Mutating a nanobody against a Leptospira DUF4325 domain-containing protein

The binder covers a mostly helical surface of the target, a DUF4325 domain-containing protein from Leptospira. The patch includes a short strand and mixes aromatic and aliphatic side chains with polar and charged ones. The binder is a nanobody, and both chains are numbered sequentially, without an antibody numbering scheme.

Target sequence, possibly one domain of the protein: MVLKLLDYVSNGSSAMEGNEIFEILLNLLETNENISISFKGLGAVSSSFVNSAFIRLLDKYSFNEIQKRIKFIDTLKIHNNLIKQRFQFETSTRLTNTKV

Starting binder: EVQLVESGGGLVQPGGSLRLSCAASGVIFGLYDVGWFRQAPGKGREFVATHEPEFLGGRTNYADSVKGRFTISRDNAGNSVYLQMNSLRAEDTAVYYCLFTNGGPSGSGRSIEYWGQGTQVTVSS

Predicted complex (target, then binder):
Amino acid sequence: MVLKLLDYVSNGSSAMEGNEIFEILLNLLETNENISISFKGLGAVSSSFVNSAFIRLLDKYSFNEIQKRIKFIDTLKIHNNLIKQRFQFETSTRLTNTKV
Amino acid sequence: EVQLVESGGGLVQPGGSLRLSCAASGVIFGLYDVGWFRQAPGKGREFVATHEPEFLGGRTNYADSVKGRFTISRDNAGNSVYLQMNSLRAEDTAVYYCLFTNGGPSGSGRSIEYWGQGTQVTVSS
Repeated sequence: MVLKLLDYVSNGSSAMEGNEIFEILLNLLETNENISISFKGLGAVSSSFVNSAFIRLLDKYSFNEIQKRIKFIDTLKIHNNLIKQRFQFETSTRLTNTKV
Repeated sequence: EVQLVESGGGLVQPGGSLRLSCAASGVIFGLYDVGWFRQAPGKGREFVATHEPEFLGGRTNYADSVKGRFTISRDNAGNSVYLQMNSLRAEDTAVYYCLFTNGGPSGSGRSIEYWGQGTQVTVSS
């Protein structure tokens, strides 16, 4: 299953666009084992968009589940760096705050 | 604490093969770029190969000198990265280091780089 972001968002610049993607992803994850998220045609996106669309998934899924079930494709280096850094920060912060 | 432990080095004849392994602990393995660098005696450290996180497309890059002969791979379940080295040549003789990095600018306060201790590869005719 491929979700092409440009079918739903204009430019990935806002948390509002991110919230729309998040809701779509929740529905797709209920009916699909694996999702590919295509950045084809997008330029730079905001951290607000990435947080609202993708990082927010950590509220429902472990990072291990996310990396198994979701793949980001057709990305530029700037996309990959932002996504990677936001997941790295958020998983580190949550581990520290919930230390067991 | 992050620990990276390389293994699989050794002595091999030209044309032979070796498989290097790097086992990681203390990190969320799937979130990092992983790679291999090498350093021959008296020379600077040379880029060999990199592998992006699988969930970000898993793109690989190779130095021209090894392209077609070496293959980098990663195993998220085993927290390990591998370098399959085929058709080895004398110029491949070096200490091979694994690297985990977040891809930040080198030398910045935001750069994360974890290096292993190295494993020796010797290709002798």

All structures are predicted, and each effect comes from comparing computed interfaces, with nothing measured.

At the start, the binder's CDR1 lies over the target's Phe63, Phe87, Gln88 and Thr91. CDR2 reaches from Phe63 and the strand at Phe72 to the helix bearing Asn80 and Ile83, and all three CDRs meet the target's Lys84. Each mutant is built on the current lead, initially this starting binder, and compared with it.

Mutant 1. P53V changes a CDR2 proline that grazes the target's Lys84, and N102L a CDR3 asparagine with a backbone hydrogen bond to that lysine. This form of the binder is predicted to grip the target less tightly. Val53 still grazes Lys84, while Leu102 rests on the target's Gln88 without the old bond. The binder's Leu56 also loses its backbone bond to the target's Asn80, so CDR2 may have shifted.

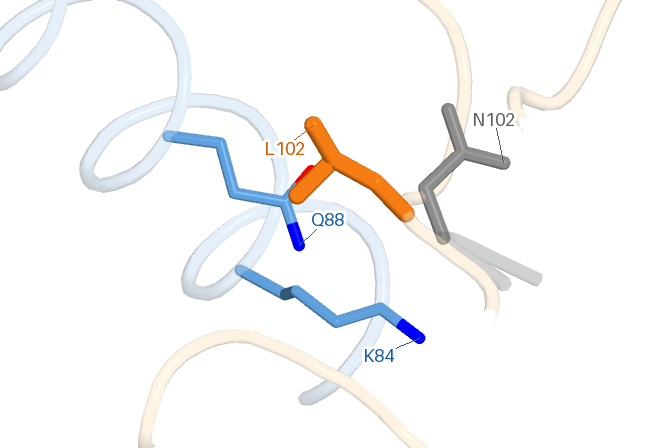
N102L is shown with target Lys84 and Gln88, the old side chain in gray, the new one in orange and target residues in blue. In every panel, a dashed line is a polar contact in that particular model; the description keeps to bonds found in a majority of the models.

Mutant 2. I28V and L31E both lie in CDR1. Ile28 contacts the target's Phe63 and Thr91, while Leu31 lies against Phe63, Phe87 and Gln88, with a backbone hydrogen bond to the last. The pair is expected to weaken binding. Val28 keeps the same partners, and Glu31 gains a hydrogen bond to Thr91 but leaves Phe87. A carboxylate probably suits this aromatic patch poorly, though the smaller valine may contribute.

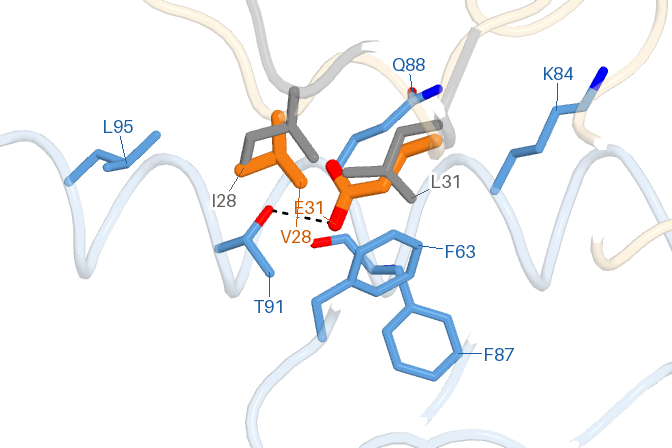
L31E and I28V are shown with target Phe63, Phe87, Gln88 and Thr91.

Mutant 3. I28D replaces the isoleucine on the target's Phe63 and Thr91, and E52L removes a CDR2 glutamate hydrogen-bonded to the target's Asn80. Carrying both, the modelled complex appears far less stable than the current lead. The binder has no reliable placement, so new contacts cannot be read. Putting charge beside Phe63 or stripping polarity from position 52 could each be costly.

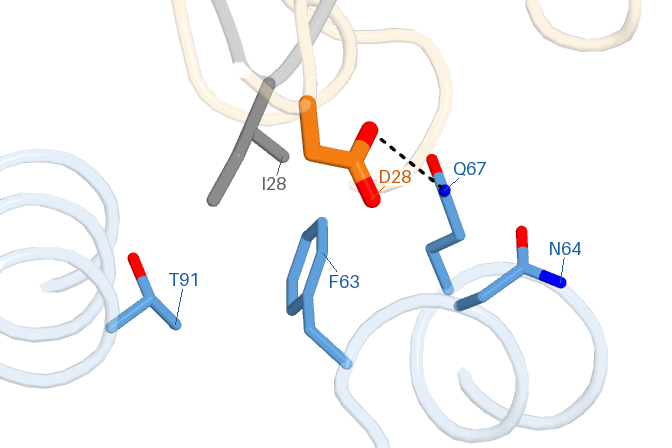
I28D is shown with target Phe63, Asn64, Gln67 and Thr91.

Mutant 4. F55L and L56F swap neighbours in CDR2. Phe55 nestles among the target's Phe63, Gln67, Phe72 and Phe87 and bonds backbone to backbone with Phe72. Leu56 meets the target's Phe72, Asn80, Ile83 and Lys84. After the swap, the binder is predicted to bind worse. Both positions keep their partners and the binder's Ile28 reaches the target's Leu95, but the backbone bond from position 56 to Asn80 goes. Shape seems to matter here as well as hydrophobicity.

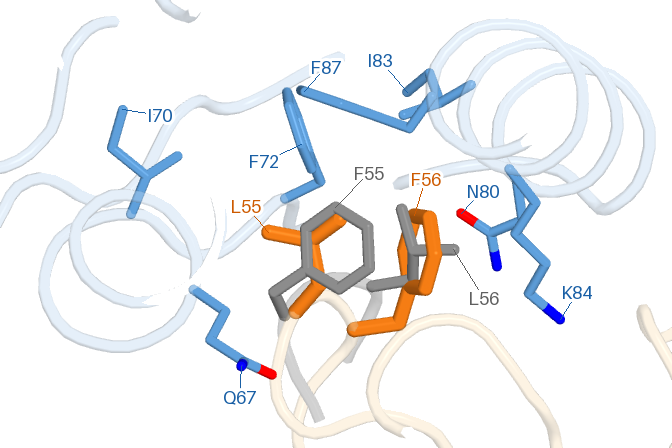
F55L and L56F are shown with target Gln67, Phe72, Asn80, Ile83 and Phe87.

Mutant 5. L31F enlarges the leucine on the target's Phe63, Phe87 and Gln88, and G103W replaces a CDR3 glycine that skims the target's Asn81 and Lys84. With these mutations, predicted affinity falls. Trp103 settles against Asn81 and Lys84, and the binder's Asn102 gains a hydrogen bond to Gln88. Phe31, however, loses Phe87 and the backbone bond to Gln88. Either ring may be too bulky for its site.

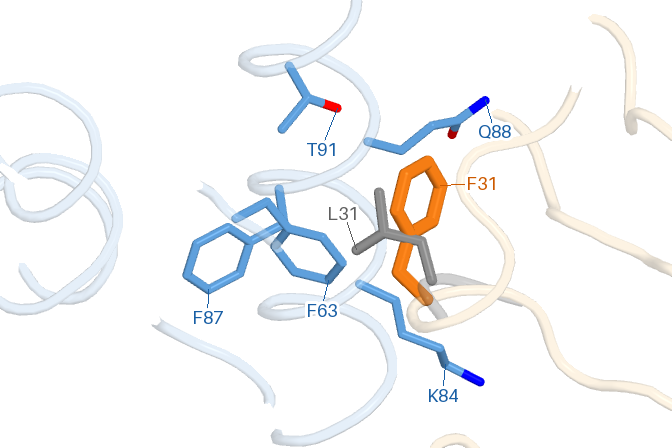
L31F is shown with target Phe63, Phe87, Gln88 and Thr91.

Mutant 6. G30A adds a methyl group where CDR1 passes close to the target's Phe63 and Gln67, and F55R replaces the ring among the target's Phe63, Phe72 and Phe87. Together they are expected to lower affinity sharply. No dependable pose emerges. Burying arginine's charge among aromatic rings is the likelier cause, although the loop may also need glycine at position 30.

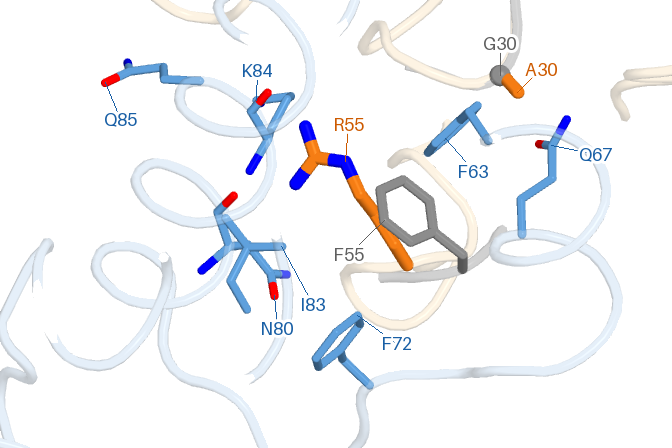
F55R and G30A, laid onto the earlier design's pose, are shown with target Phe63, Gln67 and Phe72.

Mutant 7. L56F again replaces the leucine on the target's Phe72, Asn80, Ile83 and Lys84, now with R59Q at a CDR2 arginine that brushes the target's Thr75, Leu76, Lys77 and Asn80. This form is predicted to grip much less tightly. Phe56 keeps its neighbours but again lacks the bond to Asn80, Gln59 makes no lasting contact, and the binder's Asn102 leans on the target's Gln88. These modest changes do not explain so large a drop.

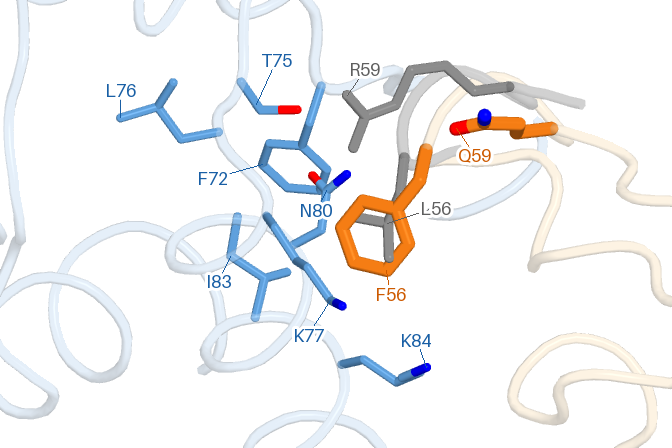
L56F and R59Q are shown with target Phe72, Thr75, Lys77, Asn80 and Ile83.

Mutant 8. P53G alone replaces the CDR2 proline lying lightly against the target's Lys84. It is expected to weaken binding greatly, and the prediction cannot place the binder with confidence. So faint a contact hardly accounts for this. Proline restricts the backbone whereas glycine frees it, so Pro53 probably holds the binder's Phe55 and Leu56 in position.

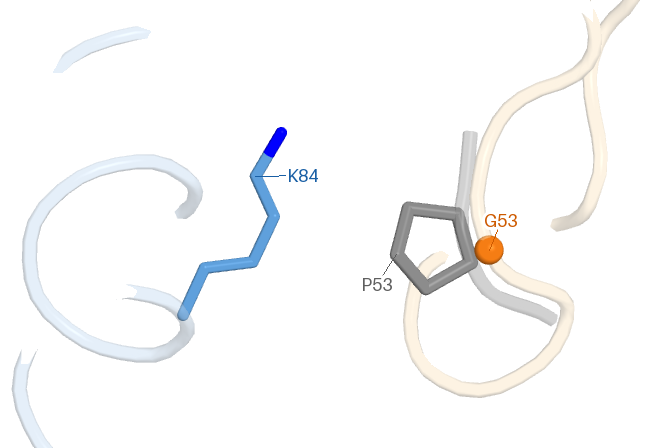
P53G is shown with target Lys84.

Mutant 9. D33N neutralizes the CDR1 aspartate that forms a salt bridge with the target's Lys84, and E54F replaces a CDR2 glutamate just within reach of the target's Lys71. Carrying them, the computed complex appears much less stable than the current lead, and its pose is uncertain. Each mutation removes a negative charge near a target lysine. The salt bridge is plausibly the greater loss, but neither is tested alone.

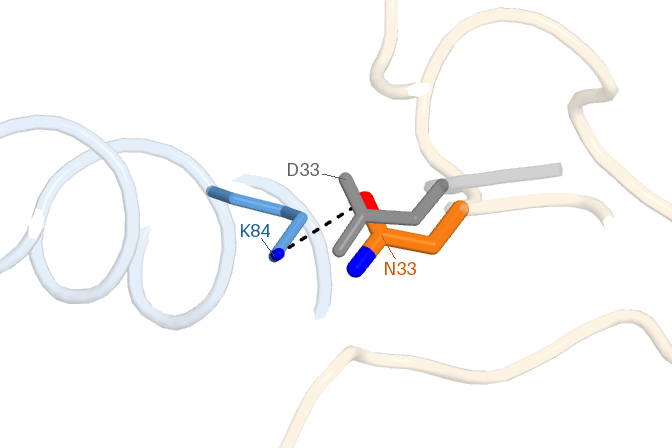
D33N is shown with target Lys84.

Mutant 10. I28P and L31T replace the CDR1 side chains that share the target's Phe63 and extend to Thr91 and Phe87, respectively. Here the binder is predicted to end up binding worse. Thr31 retains leucine's partners and backbone bond, but Pro28 leaves Phe63 and only skims Thr91. The shorter side chains probably cover this hydrophobic patch less well.

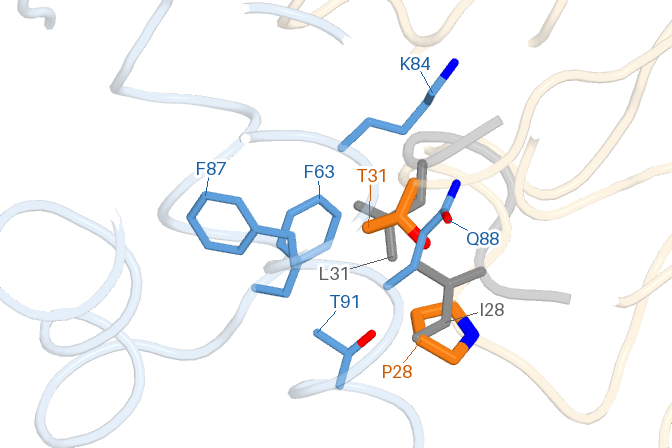
L31T and I28P are shown with target Phe63, Phe87, Gln88 and Thr91.

Mutant 11. E52D shortens the glutamate hydrogen-bonded to the target's Asn80, and R110E reverses a CDR3 charge with no consistent target contact. Predicted affinity holds about steady. Asp52 only grazes Asn80 and Glu110 stays clear of the target, which suggests that the hydrogen bond is dispensable. The starting binder remains the current lead.

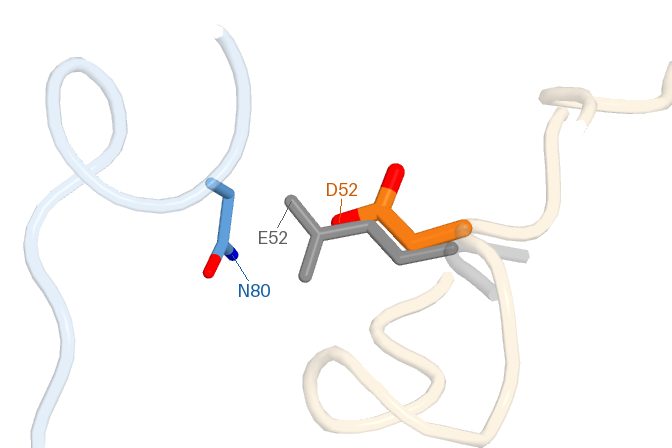
E52D is shown with target Asn80.

Mutant 12. N102P replaces the asparagine whose backbone bonds to the target's Lys84, and G103E the glycine skimming the target's Asn81 and Lys84. The pair is expected to raise affinity. Glu103 forms a salt bridge with Lys84, lies along the target's Gln85 and Gln88, and makes a backbone hydrogen bond to Gln88. Pro102 only brushes Gln88, and the binder's Ile28 leaves the target's Thr91. The new charge pair probably helps, and proline may steady the loop. Both mutations carry forward in the new current lead.

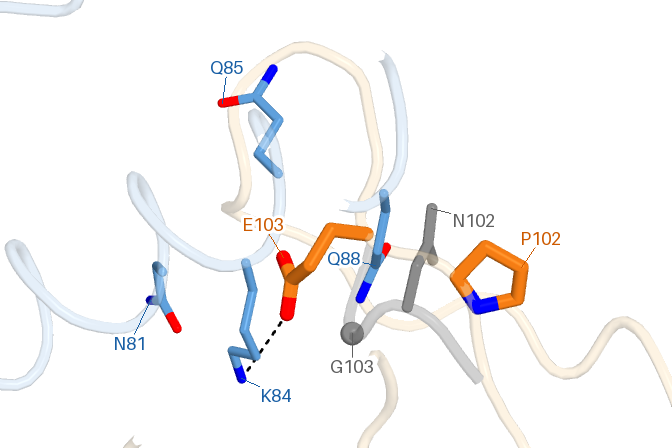
G103E and N102P, with the old binder laid onto the new pose, are shown with target Asn81, Lys84, Gln85 and Gln88.

Mutant 13. G104R replaces a CDR3 glycine at the fringe of the target's Gln85. The G104R form is predicted to grip more tightly. Arg104 itself stays at the fringe, while the binder's Glu103 gains contact with the target's Asn81 and its Leu56 loses the backbone bond to Asn80. Direct contacts do not explain the gain, which may come from a less flexible loop seating Glu103 better. G104R joins the current lead.

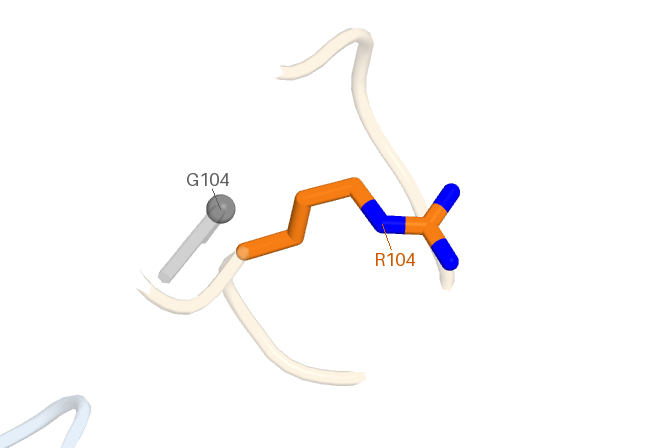
G104R is shown, with no target residue close enough to be drawn.

Mutant 14. L31M changes the leucine that now touches the target's Phe63, Phe87, Gln88 and Thr91. It is expected to leave binding about as is. Met31 gives up Phe87 but keeps the rest, including the backbone bond to Gln88, and the binder's Asp33 sits more snugly against the target's Lys84. A flexible hydrophobic chain of similar size seems an adequate substitute. The current lead keeps Leu31.

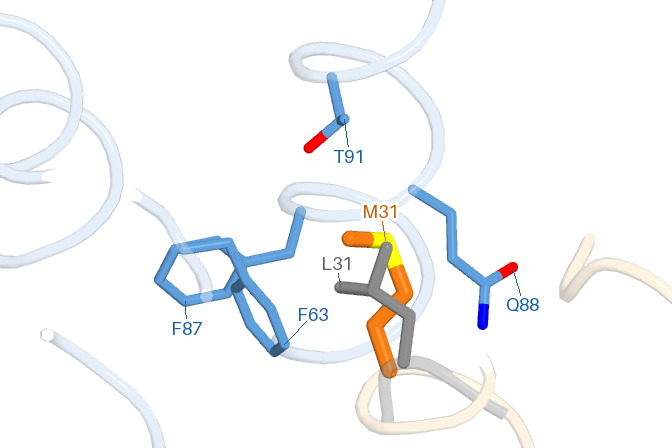
L31M is shown with target Phe63, Phe87, Gln88 and Thr91.

Mutant 15. L31P replaces that same leucine, and Y32M the neighbouring CDR1 tyrosine resting on the target's Gln88. Carrying both, the modelled complex appears less stable than the current lead. Met32 still meets Gln88, and Pro31 keeps its backbone bond but no longer reaches the target's Thr91. The binder's Phe55 also loses the target's Ile83, so a reshaped CDR1 may disturb CDR2.

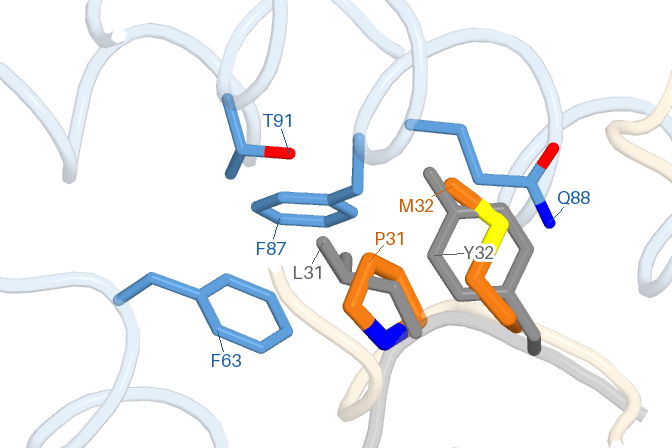
L31P and Y32M are shown with target Phe63, Phe87, Gln88 and Thr91.

Mutant 16. E103K reverses the charge of the glutamate that pairs with the target's Lys84, contacts Asn81 and Gln85, and bonds to Gln88 through its backbone. The binder is predicted to end up binding far worse. Lys103 retains only a glancing contact with Gln88. Repulsion from Lys84 probably drives it away, and this single mutation supports the case for an acid here.

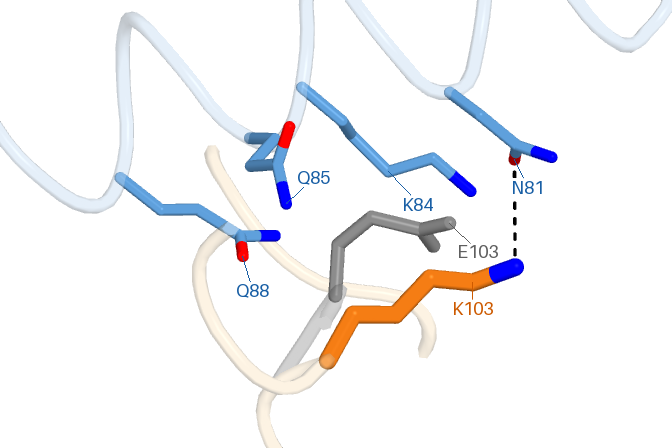
E103K is shown with target Asn81, Lys84, Gln85 and Gln88.

Mutant 17. Y32Q replaces the tyrosine on the target's Gln88, and P105N a CDR3 proline that brushes the target's Gln85. With these mutations, computed affinity falls steeply. Gln32 hardly reaches Gln88, and Asn105 has no lasting contact. The binder's Leu56 regains its bond to the target's Asn80, but Phe55 loses Ile83 and Glu103 no longer fits closely against Asn81 and Lys84. Either replaced ring may have been bracing the loops.

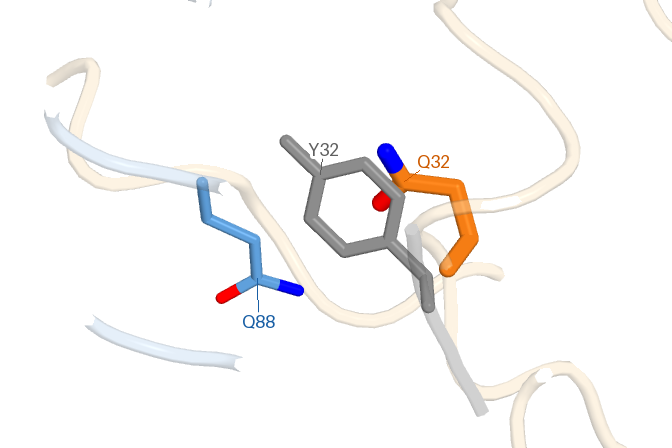
Y32Q is shown with target Gln88.

The best design overall is mutant 13, which carries N102P, G103E and G104R and is predicted to bind far better than the starting binder. Its interface is modelled with confidence and includes a hydrogen bond from framework Asn76 to the target's Gln67.

Final binder: EVQLVESGGGLVQPGGSLRLSCAASGVIFGLYDVGWFRQAPGKGREFVATHEPEFLGGRTNYADSVKGRFTISRDNAGNSVYLQMNSLRAEDTAVYYCLFTPERPSGSGRSIEYWGQGTQVTVSS

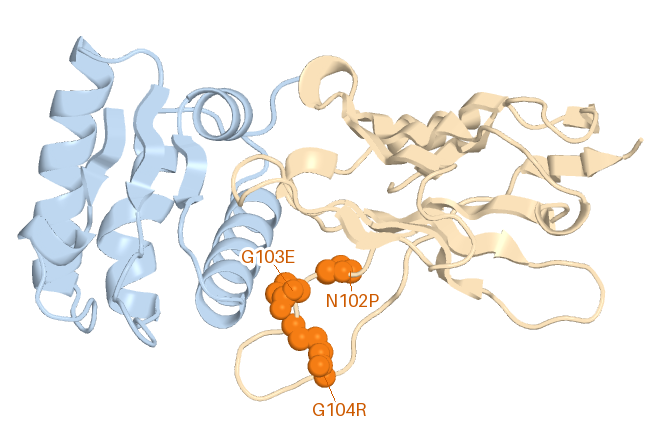
The whole final complex is shown with the target in pale blue, the binder in pale orange and side chains that differ from the start as orange spheres.

Against this target, the predictions favor a hydrophobic core with acidic partners for the target's Lys84. The binder's Phe55 and Leu56 cover the target's Phe63, Phe72, Ile83 and Phe87, and Phe55 also bonds to the strand backbone. In CDR1, the favored side chains are Ile28 on Phe63, leucine or methionine at position 31, and Tyr32 against the target's Gln88. The binder's Asp33 and Glu103 both form salt bridges with Lys84. Loop shape also seems important, favoring Pro53, Pro102 beside Glu103, and arginine over glycine at position 104.

The predictions argue most directly against glycine at binder position 53 and lysine at 103. With less certainty, since these mutations come in pairs, they disfavor charge at 28, 31 or 55, phenylalanine at 31 or 56, and loss of Asp33, Tyr32 or Pro105. Hydrogen bonds to the target's Asn80 appear expendable, and a new contact alone does not ensure better predicted binding.